Q: What surface does this minibinder cover on its target, a phosphopantetheine-binding protein from Haliscomenobacter?

A: Mainly a helix mixing acidic and hydrophobic side chains, plus the loop after it. The structures and outcomes here are model predictions, so experiments might show something different.

Q: The target sequence is: MAKKSKWTAEDRIIELIAWELNIPSSRINPHTDLVDDLYLDSVDKDLLIAKLESQFGVFLNQEQAAKIDTVRDASYFLQQNAA

The starting binder is: MTAKEHARNAFNRVYNSIEKNYERWAAEAAASGDGDAARSVDERYERNLARLFKFYREQLKKFQ

A model of the two together, with the target as the first chain:
């Protein structure tokens, strides 16, 4: 197995979330649930997603945004629309 | 999409979510008959709008 780890959209999203919430990035991993694990209410989550969209220069529609529960979900949708 | 257009679209999306939450919470408070709950719902709504407007103003400052 020759794949190497590199800075990905997922890595950038983790750092951005840590910065926005003023928490250590070590508290965040791809399985982290934005609401349940970071104690965000639905508005906190919506605003966080909007800030991430701004950083990636993309806009998710309502259906896509509604599917984001974890960091990995955010990475998936933001990565797909940023490329 | 420009950053200005994104800010506008994000504002609308989040505003809709805030309105839907308020609608639901206000109905629950009304059904409970608890005036303190109704006041709490109104206060949360106002705070959520303030958070949204702060977000929007911050996005718009990127154009000045």
């Amino acid at each position: 197995m020759a794949k190497k780890s590199k800075w990905t959209a997922e890595d950038r999203i983790i750092e951005l979330i840590a910065w926005e919430l003023n928490i250590p990035s070590s508290r965040i991993n791809p399985h982290t649930d934005l609401v349940d694990d970071l104690y965000l209410d639905s508005v906190d989550k919506d605003l966080l997603i909007a800030k991430l969209e701004s950083q990636f220069g993309v806009f998710l529609n309502q259906e896509q945004a509604a599917k984001i529960d974890t960091v990995r979900d955010a990475s998936y949708f933001l990565q797909q629309n940023a490329a | 999409m420009t950053a200005k257009e994104h800010a506008r679209n994000a504002f609308n999306r989040v505003y809709n979510s805030i309105e839907k939450n308020y609608e639901r919470w206000a109905a629950e408070a009304a059904a409970s008959g608890d005036g303190d709950a109704a006041r709490s719902v109104d206060e949360r709504y106002e705070r959520n709008l303030a958070r949204l407007f702060k977000f929007y103003r911050e996005q718009l400052k990127k154009f000045q």

Suppose K4E+K20R+R51Q were introduced into the binder. What would happen to its binding?

A: It would likely improve, and this variant becomes the running best. Binder Arg51, in the second helix, forms salt bridges with target Asp41 and Asp44 and touches Val43; Gln51 only grazes target Leu47. In the binder's first helix, Arg20 brushes target Gln62, while position 4 stays out of contact. These contacts don't readily explain the gain.

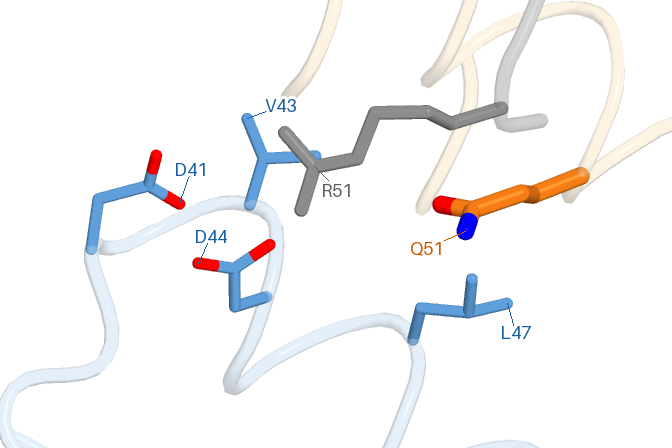
R51Q near target Asp41, Val43, Asp44 and Leu47, with the old side chain gray, the new one orange and target residues blue. Dashes in these pictures mark polar contacts in a single prediction; the text follows the consensus of the predictions, so the two can differ.

Q: Say we engineered S17T+I18T+Q51R into the running best. Gain, loss, or no real change?

A: A predicted loss. Binder Thr17 keeps serine's hydrogen bond to target Asp46 and adds contact with Ser42 and Val43. Binder Thr18, like isoleucine, touches target Val43. Restoring binder Arg51 recovers the salt bridge to target Asp44, yet binder Phe55 leaves target Ser54. No single substitution can be blamed.

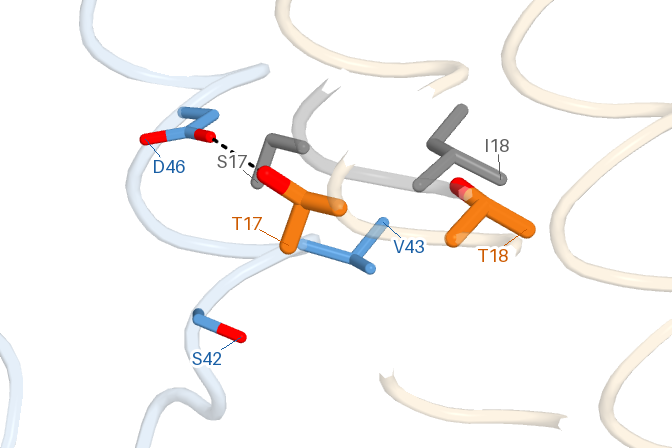
S17T+I18T beside target Ser42, Val43 and Asp46.

Q: Could H6Q+A10T+S17T cost the binder some of its grip?

A: Yes, the predicted grip loosens greatly, leaving no reliable placement to read contacts from. In the running best, binder His6 rests on target Phe59, Ala10 grazes Glu53 and Phe59, and Ser17 hydrogen-bonds to Asp46. Threonine's hydroxyl may be poorly accommodated at binder position 10, though that substitution isn't isolated.

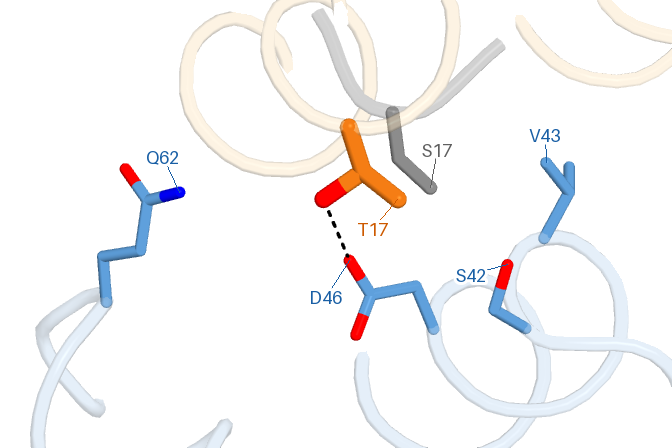
S17T with target Ser42, Val43, Asp46 and Gln62.

Q: What's the likely effect of A3S+N48R?

A: Likely a loss in binding. Binder position 3 makes no lasting contact either way. Binder Arg48 keeps asparagine's contact with target Val43 and adds salt bridges to Asp41 and Asp44, but binder Arg44 loses its own bridge to target Asp41. The arginines may be competing for the same acidic patch.

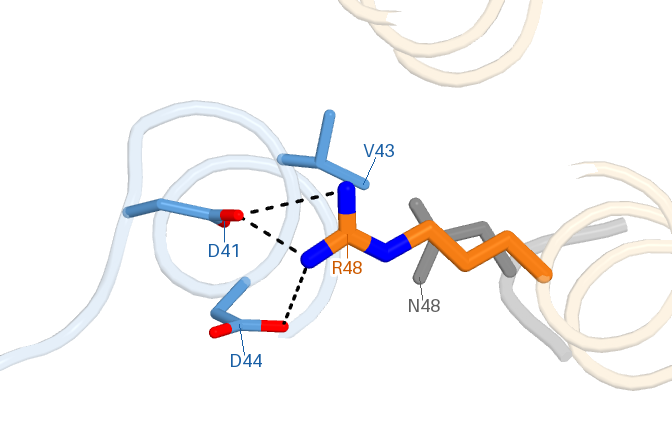
N48R with target Asp41, Val43 and Asp44.

Q: Suppose A3K+H6Q+A30R were introduced. What would happen?

A: Probably little change in binding. Binder Lys3 gains a hydrogen bond to the backbone of target Gly57, Gln6 lies against target Phe59 as histidine does, and position 30 stays clear. Glutamine thus seems tolerable at binder position 6, making it a less likely cause of the earlier large loss.

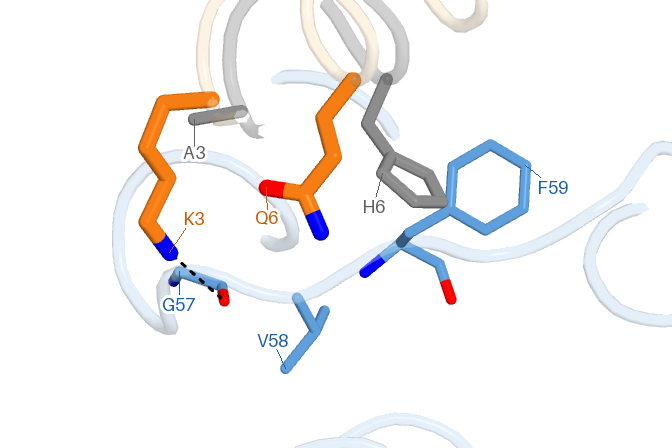
H6Q+A3K by target Gly57, Val58 and Phe59.

Q: Say we engineered in H6M+R47H. Gain, loss, or no real change?

A: No real change is predicted. Binder Met6 trades histidine's contact with target Phe59 for Gly57 and Val58, perhaps an even exchange along that loop. Binder position 47 has no stable target partner with either side chain.

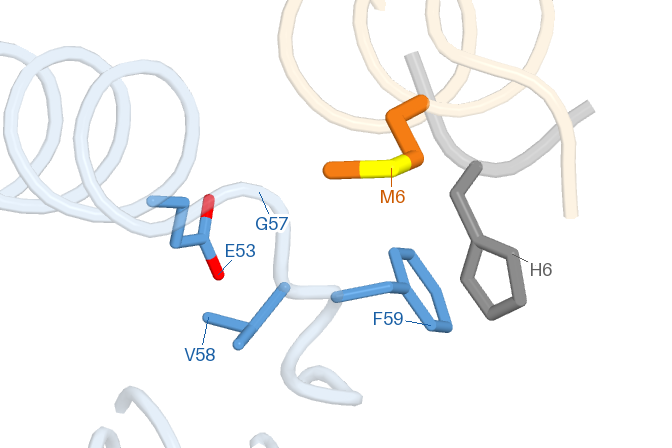
H6M with target Glu53, Gly57, Val58 and Phe59.

Q: Could R24T+W25F+L52M cost the binder some grip?

A: Yes, the modelled grip loosens. Binder Trp25 lies against target Asp41 and Val43, while Arg24 skims target Ser42 and Leu52 skims target Leu47. None of the replacements holds a contact. Phenylalanine may be too small to cover the surface that tryptophan reaches.

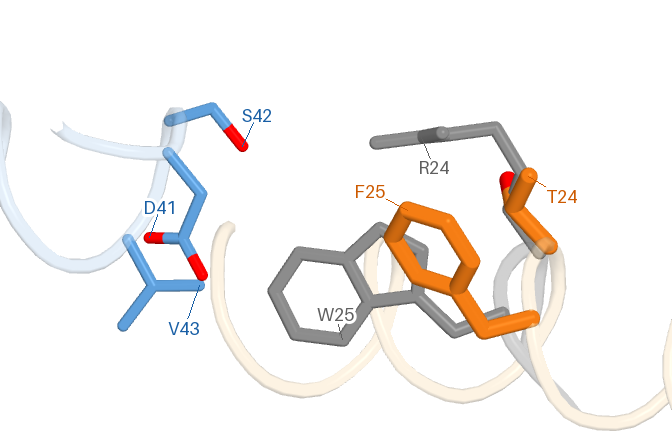
W25F+R24T near target Asp41, Ser42 and Val43.

Q: What's the likely effect of A10M+R13K+K62R?

A: Likely no real change in binding. Binder Met10 goes beyond alanine's light touch to meet target Ala50, Ser54 and Phe59, and binder Arg62 turns a glancing contact with target Ser54 into a hydrogen bond. Binder Lys13 keeps arginine's salt bridge to target Glu53 and hydrogen bond to the Leu60 backbone, but loses Gln62 and Ala65. Gains and losses may cancel.

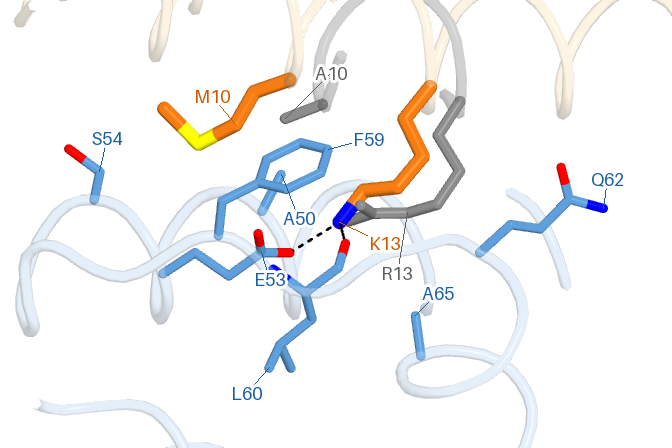
R13K+A10M with target Ala50, Glu53, Ser54, Phe59, Leu60, Gln62 and Ala65.

Q: Suppose A3P+R13Y+R44F were introduced. What would happen?

A: Binding would probably weaken sharply, and the docking becomes uncertain. Neither aromatic replacement can form the salt bridges that binder Arg13 makes with target Glu53 and binder Arg44 with target Asp41. Proline at binder position 3, outside the interface, might also disturb the start of the helix.

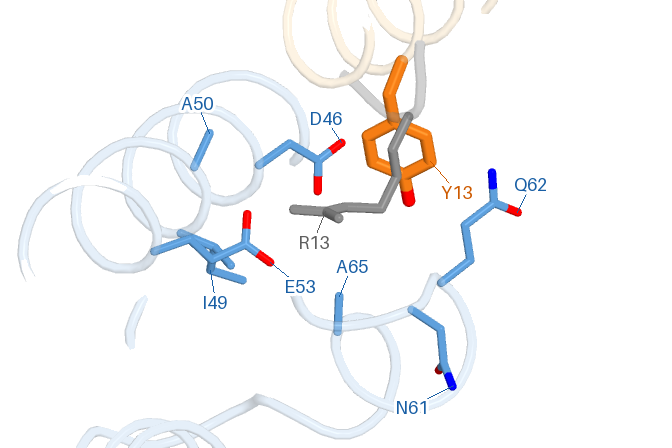
R13Y among target Asp46, Ile49, Ala50, Glu53, Gln62 and Ala65.

Q: Say we engineered in A7R+R44Q+F55Y. Gain, loss, or no real change?

A: A large predicted loss, with no dependable binding arrangement. Binder Phe55 nestles against target Leu47, Ala50, Lys51 and Ser54, where an added hydroxyl might not fit. Binder Gln44 also lacks the charge that pairs with target Asp41, and Arg7 adds bulk at a previously noncontacting position.

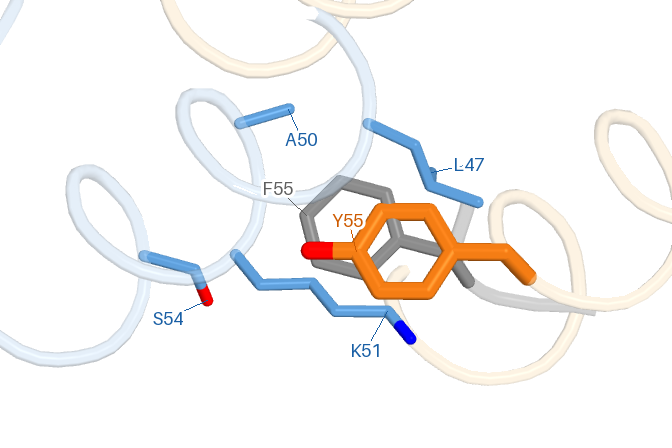
F55Y against target Leu47, Ala50, Lys51 and Ser54.

Q: Could R13K+V14I+F55S cost the binder some grip?

A: Yes, the predicted grip loosens drastically and the binder's position is unresolved. Binder Lys13 is tolerated alongside A10M+K62R, so suspicion leans toward the others. Serine removes the ring of binder Phe55, and isoleucine may crowd the spot where binder Val14 meets target Asp46 and Leu47.

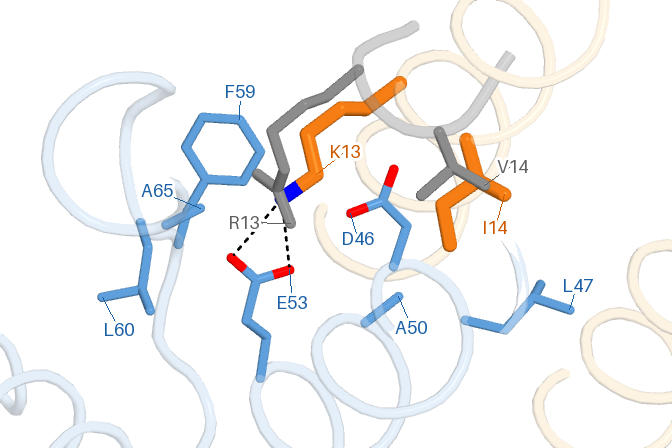
R13K+V14I with target Asp46, Leu47, Ala50, Glu53, Leu60 and Ala65.

Q: What's the likely effect of A3I+V14F+R47E?

A: Likely a large loss in binding, without a trustworthy model of the complex. Of these binder positions, only 14 steadily touches the target, at Asp46 and Leu47. A ring there may be too bulky, although the charge reversal at binder position 47 could also matter.

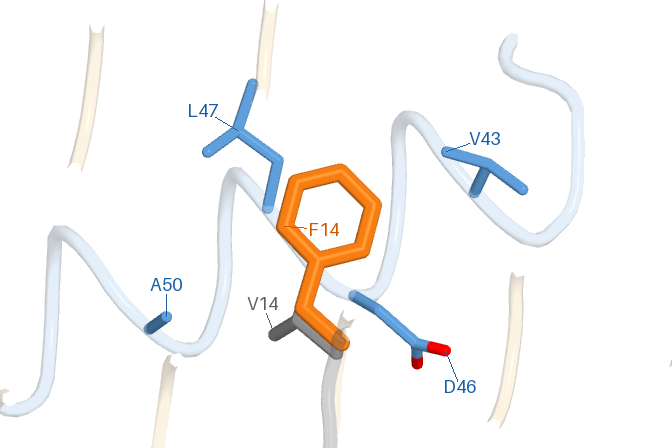
V14F facing target Val43, Asp46, Leu47 and Ala50.

Q: Suppose R13A+R44G+F55M were introduced. What would happen?

A: Binding would probably weaken greatly, and no clear docking emerges. The binder gives up the arginines that pair with target Glu53 and Asp41, along with the ring beside target Leu47. Glycine also tends to destabilize helices, so several causes are plausible.

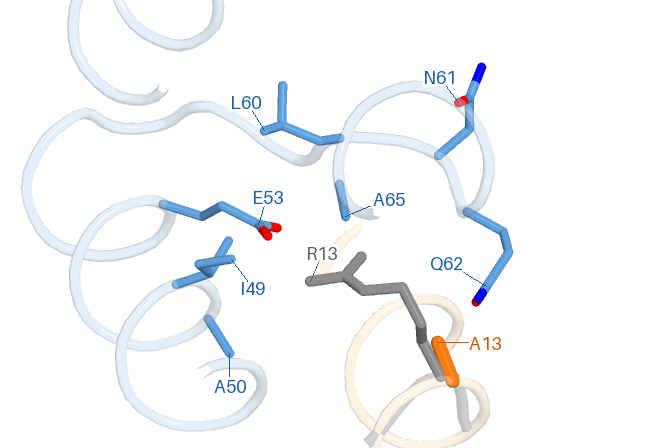
R13A, overlaid on the earlier design's pose, with target Glu53, Leu60, Gln62 and Ala65.

Q: Say we engineered in R13K+R20V+L52E. Gain, loss, or no real change?

A: A steep predicted loss, with the placement in doubt. Binder Arg20 and Leu52 only graze target Gln62 and Leu47, respectively, and lysine can retain the bridge to target Glu53, so the old contacts explain little. Glutamate at binder position 52 may put a charge in hydrophobic surroundings.

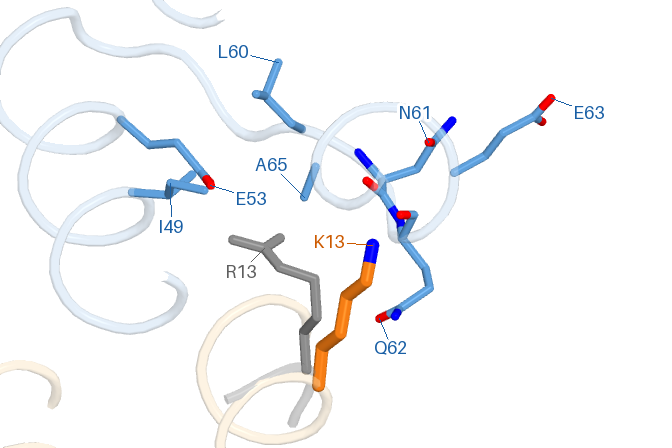
R13K, overlaid on the earlier design's pose, near target Glu53, Leu60, Gln62 and Ala65.

Q: Could R13L+I18V+F55G cost the binder some grip?

A: Yes, the computed grip is far looser, and the model cannot settle on a position. Binder Leu13 cannot supply arginine's polar bonds to target Glu53 and Leu60, and Gly55 has no side chain to cover the target helix. Shortening binder Ile18, beside target Val43, seems the milder change.

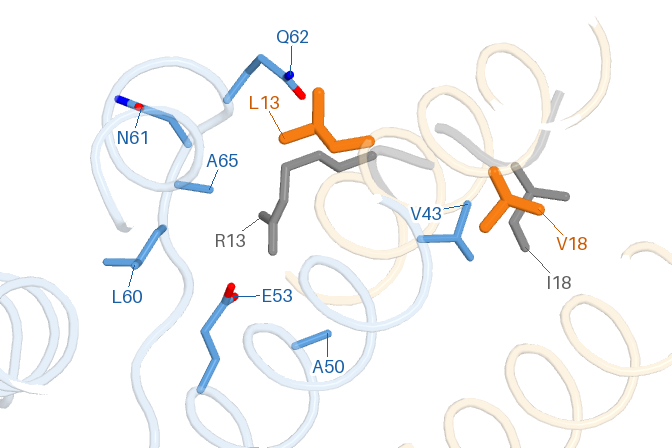
R13L+I18V, overlaid on the earlier design's pose, with target Val43, Glu53, Leu60 and Gln62.

Q: What's the likely effect of N21T+W25Y+F55N?

A: Likely a severe loss in binding, with no credible bound arrangement. Binder Asn21 and Trp25 both touch target Val43, and both change, while polar asparagine replaces the ring of binder Phe55. Every variant replacing that phenylalanine fares very poorly, though always with other substitutions present.

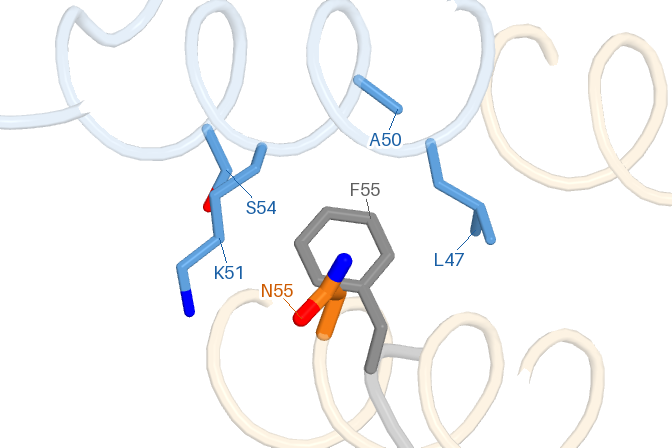
F55N beside target Leu47, Ala50, Lys51 and Ser54.

Q: Suppose H6I+A10I were introduced. What would happen?

A: Binding would likely improve greatly, and this becomes the running best. Binder Ile6 extends histidine's contact with target Phe59 to Gly57 and Val58. Binder Ile10 sits against target Ala50 and Glu53, where alanine only grazes Glu53 and Phe59. These branched hydrophobic side chains may fit the end of the target helix and its loop more snugly.

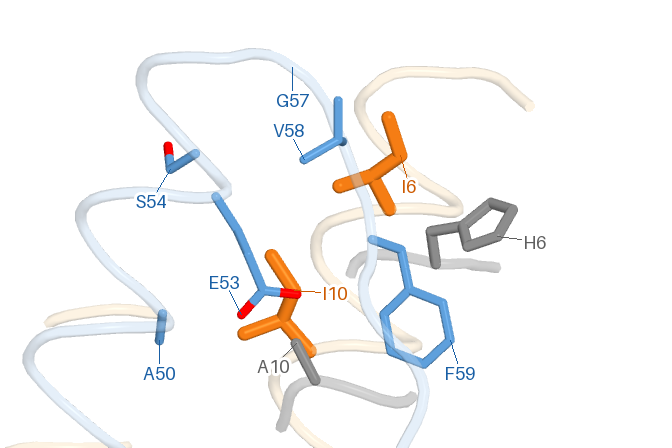
H6I+A10I with target Ala50, Glu53, Ser54, Gly57, Val58 and Phe59.

Q: Say we engineered S17T+I18T+Q59E into that design. Gain, loss, or no real change?

A: A predicted gain, so these substitutions join the running best. Binder Thr17 keeps the hydrogen bond to target Asp46 and adds packing against it and Val43. Binder Thr18 still touches target Val43, and binder Glu59 retains glutamine's hydrogen bond to target Ser54. Binder Arg13 gains a salt bridge to target Asp46 and a hydrogen bond to its backbone. The same threonines lose out alongside Q51R in an earlier background, so their value may depend on context.

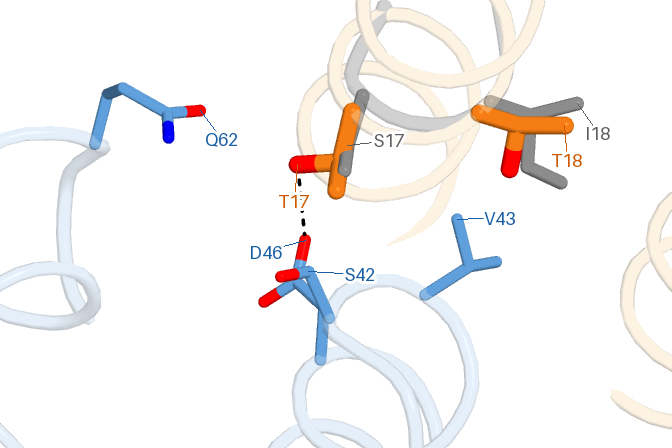
S17T+I18T with target Ser42, Val43, Asp46 and Gln62.

Q: Could I10A+N48T cost the binder some grip?

A: No, the predicted grip stays about the same, and the running best stands. Binder Ala10 keeps target Ala50 but loses Glu53, while Thr48 touches target Val43 more lightly than asparagine. This suggests that binder Ile10 is dispensable here and that Ile6 may account for more of their joint gain, though neither is tested alone.

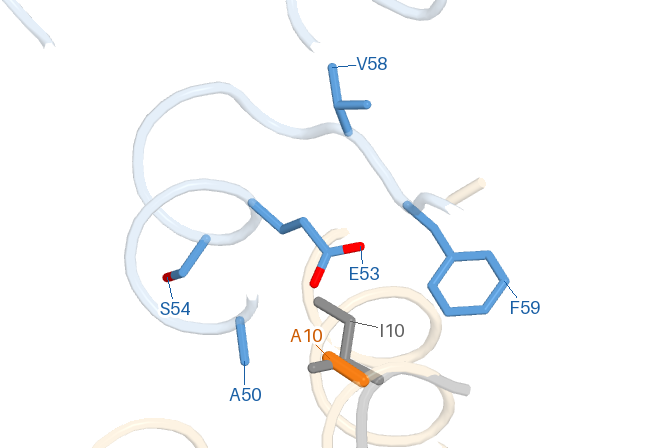
I10A near target Ala50, Glu53, Ser54, Val58 and Phe59.

Q: Which design comes out best overall?

A: The one carrying K4E+H6I+A10I+S17T+I18T+K20R+R51Q+Q59E. It is predicted to bind far better than the start, with a confidently modelled interface.

Its sequence is: MTAEEIARNIFNRVYNTTERNYERWAAEAAASGDGDAARSVDERYERNLAQLFKFYREELKKFQ

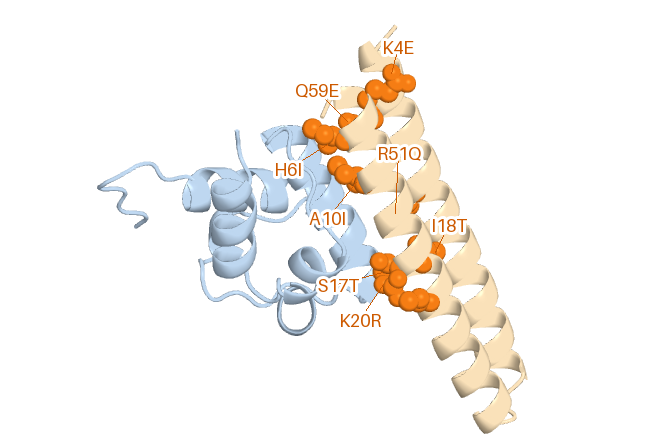
The final complex, with the target pale blue, the binder pale orange and side chains that differ from the start as orange spheres.

Q: What does this target want from a binder?

A: The predictions favor hydrophobic cover along its helix and loop. That means isoleucine at binder position 6 against target Val58 and Phe59, a nonpolar side chain at 10 by target Ala50, valine at 14 beside target Leu47, tryptophan at 25 over target Val43, and phenylalanine at 55 along the target helix.

They also favor well-placed polar partners: binder Arg13 for target Asp46, Glu53 and the Leu60 backbone, binder Arg44 for target Asp41, a hydroxyl at binder position 17 for target Asp46, and hydrogen bonds from binder Glu59 and Lys62 to target Ser54.

The changes to avoid, all inferred from combined substitutions, are replacing binder Phe55 or Trp25, enlarging Val14, and removing the positive charge at 13 or 44. Variants adding arginine at binder position 48 or 51 also fare worse despite new salt bridges, so more charge pairs need not mean stronger predicted binding.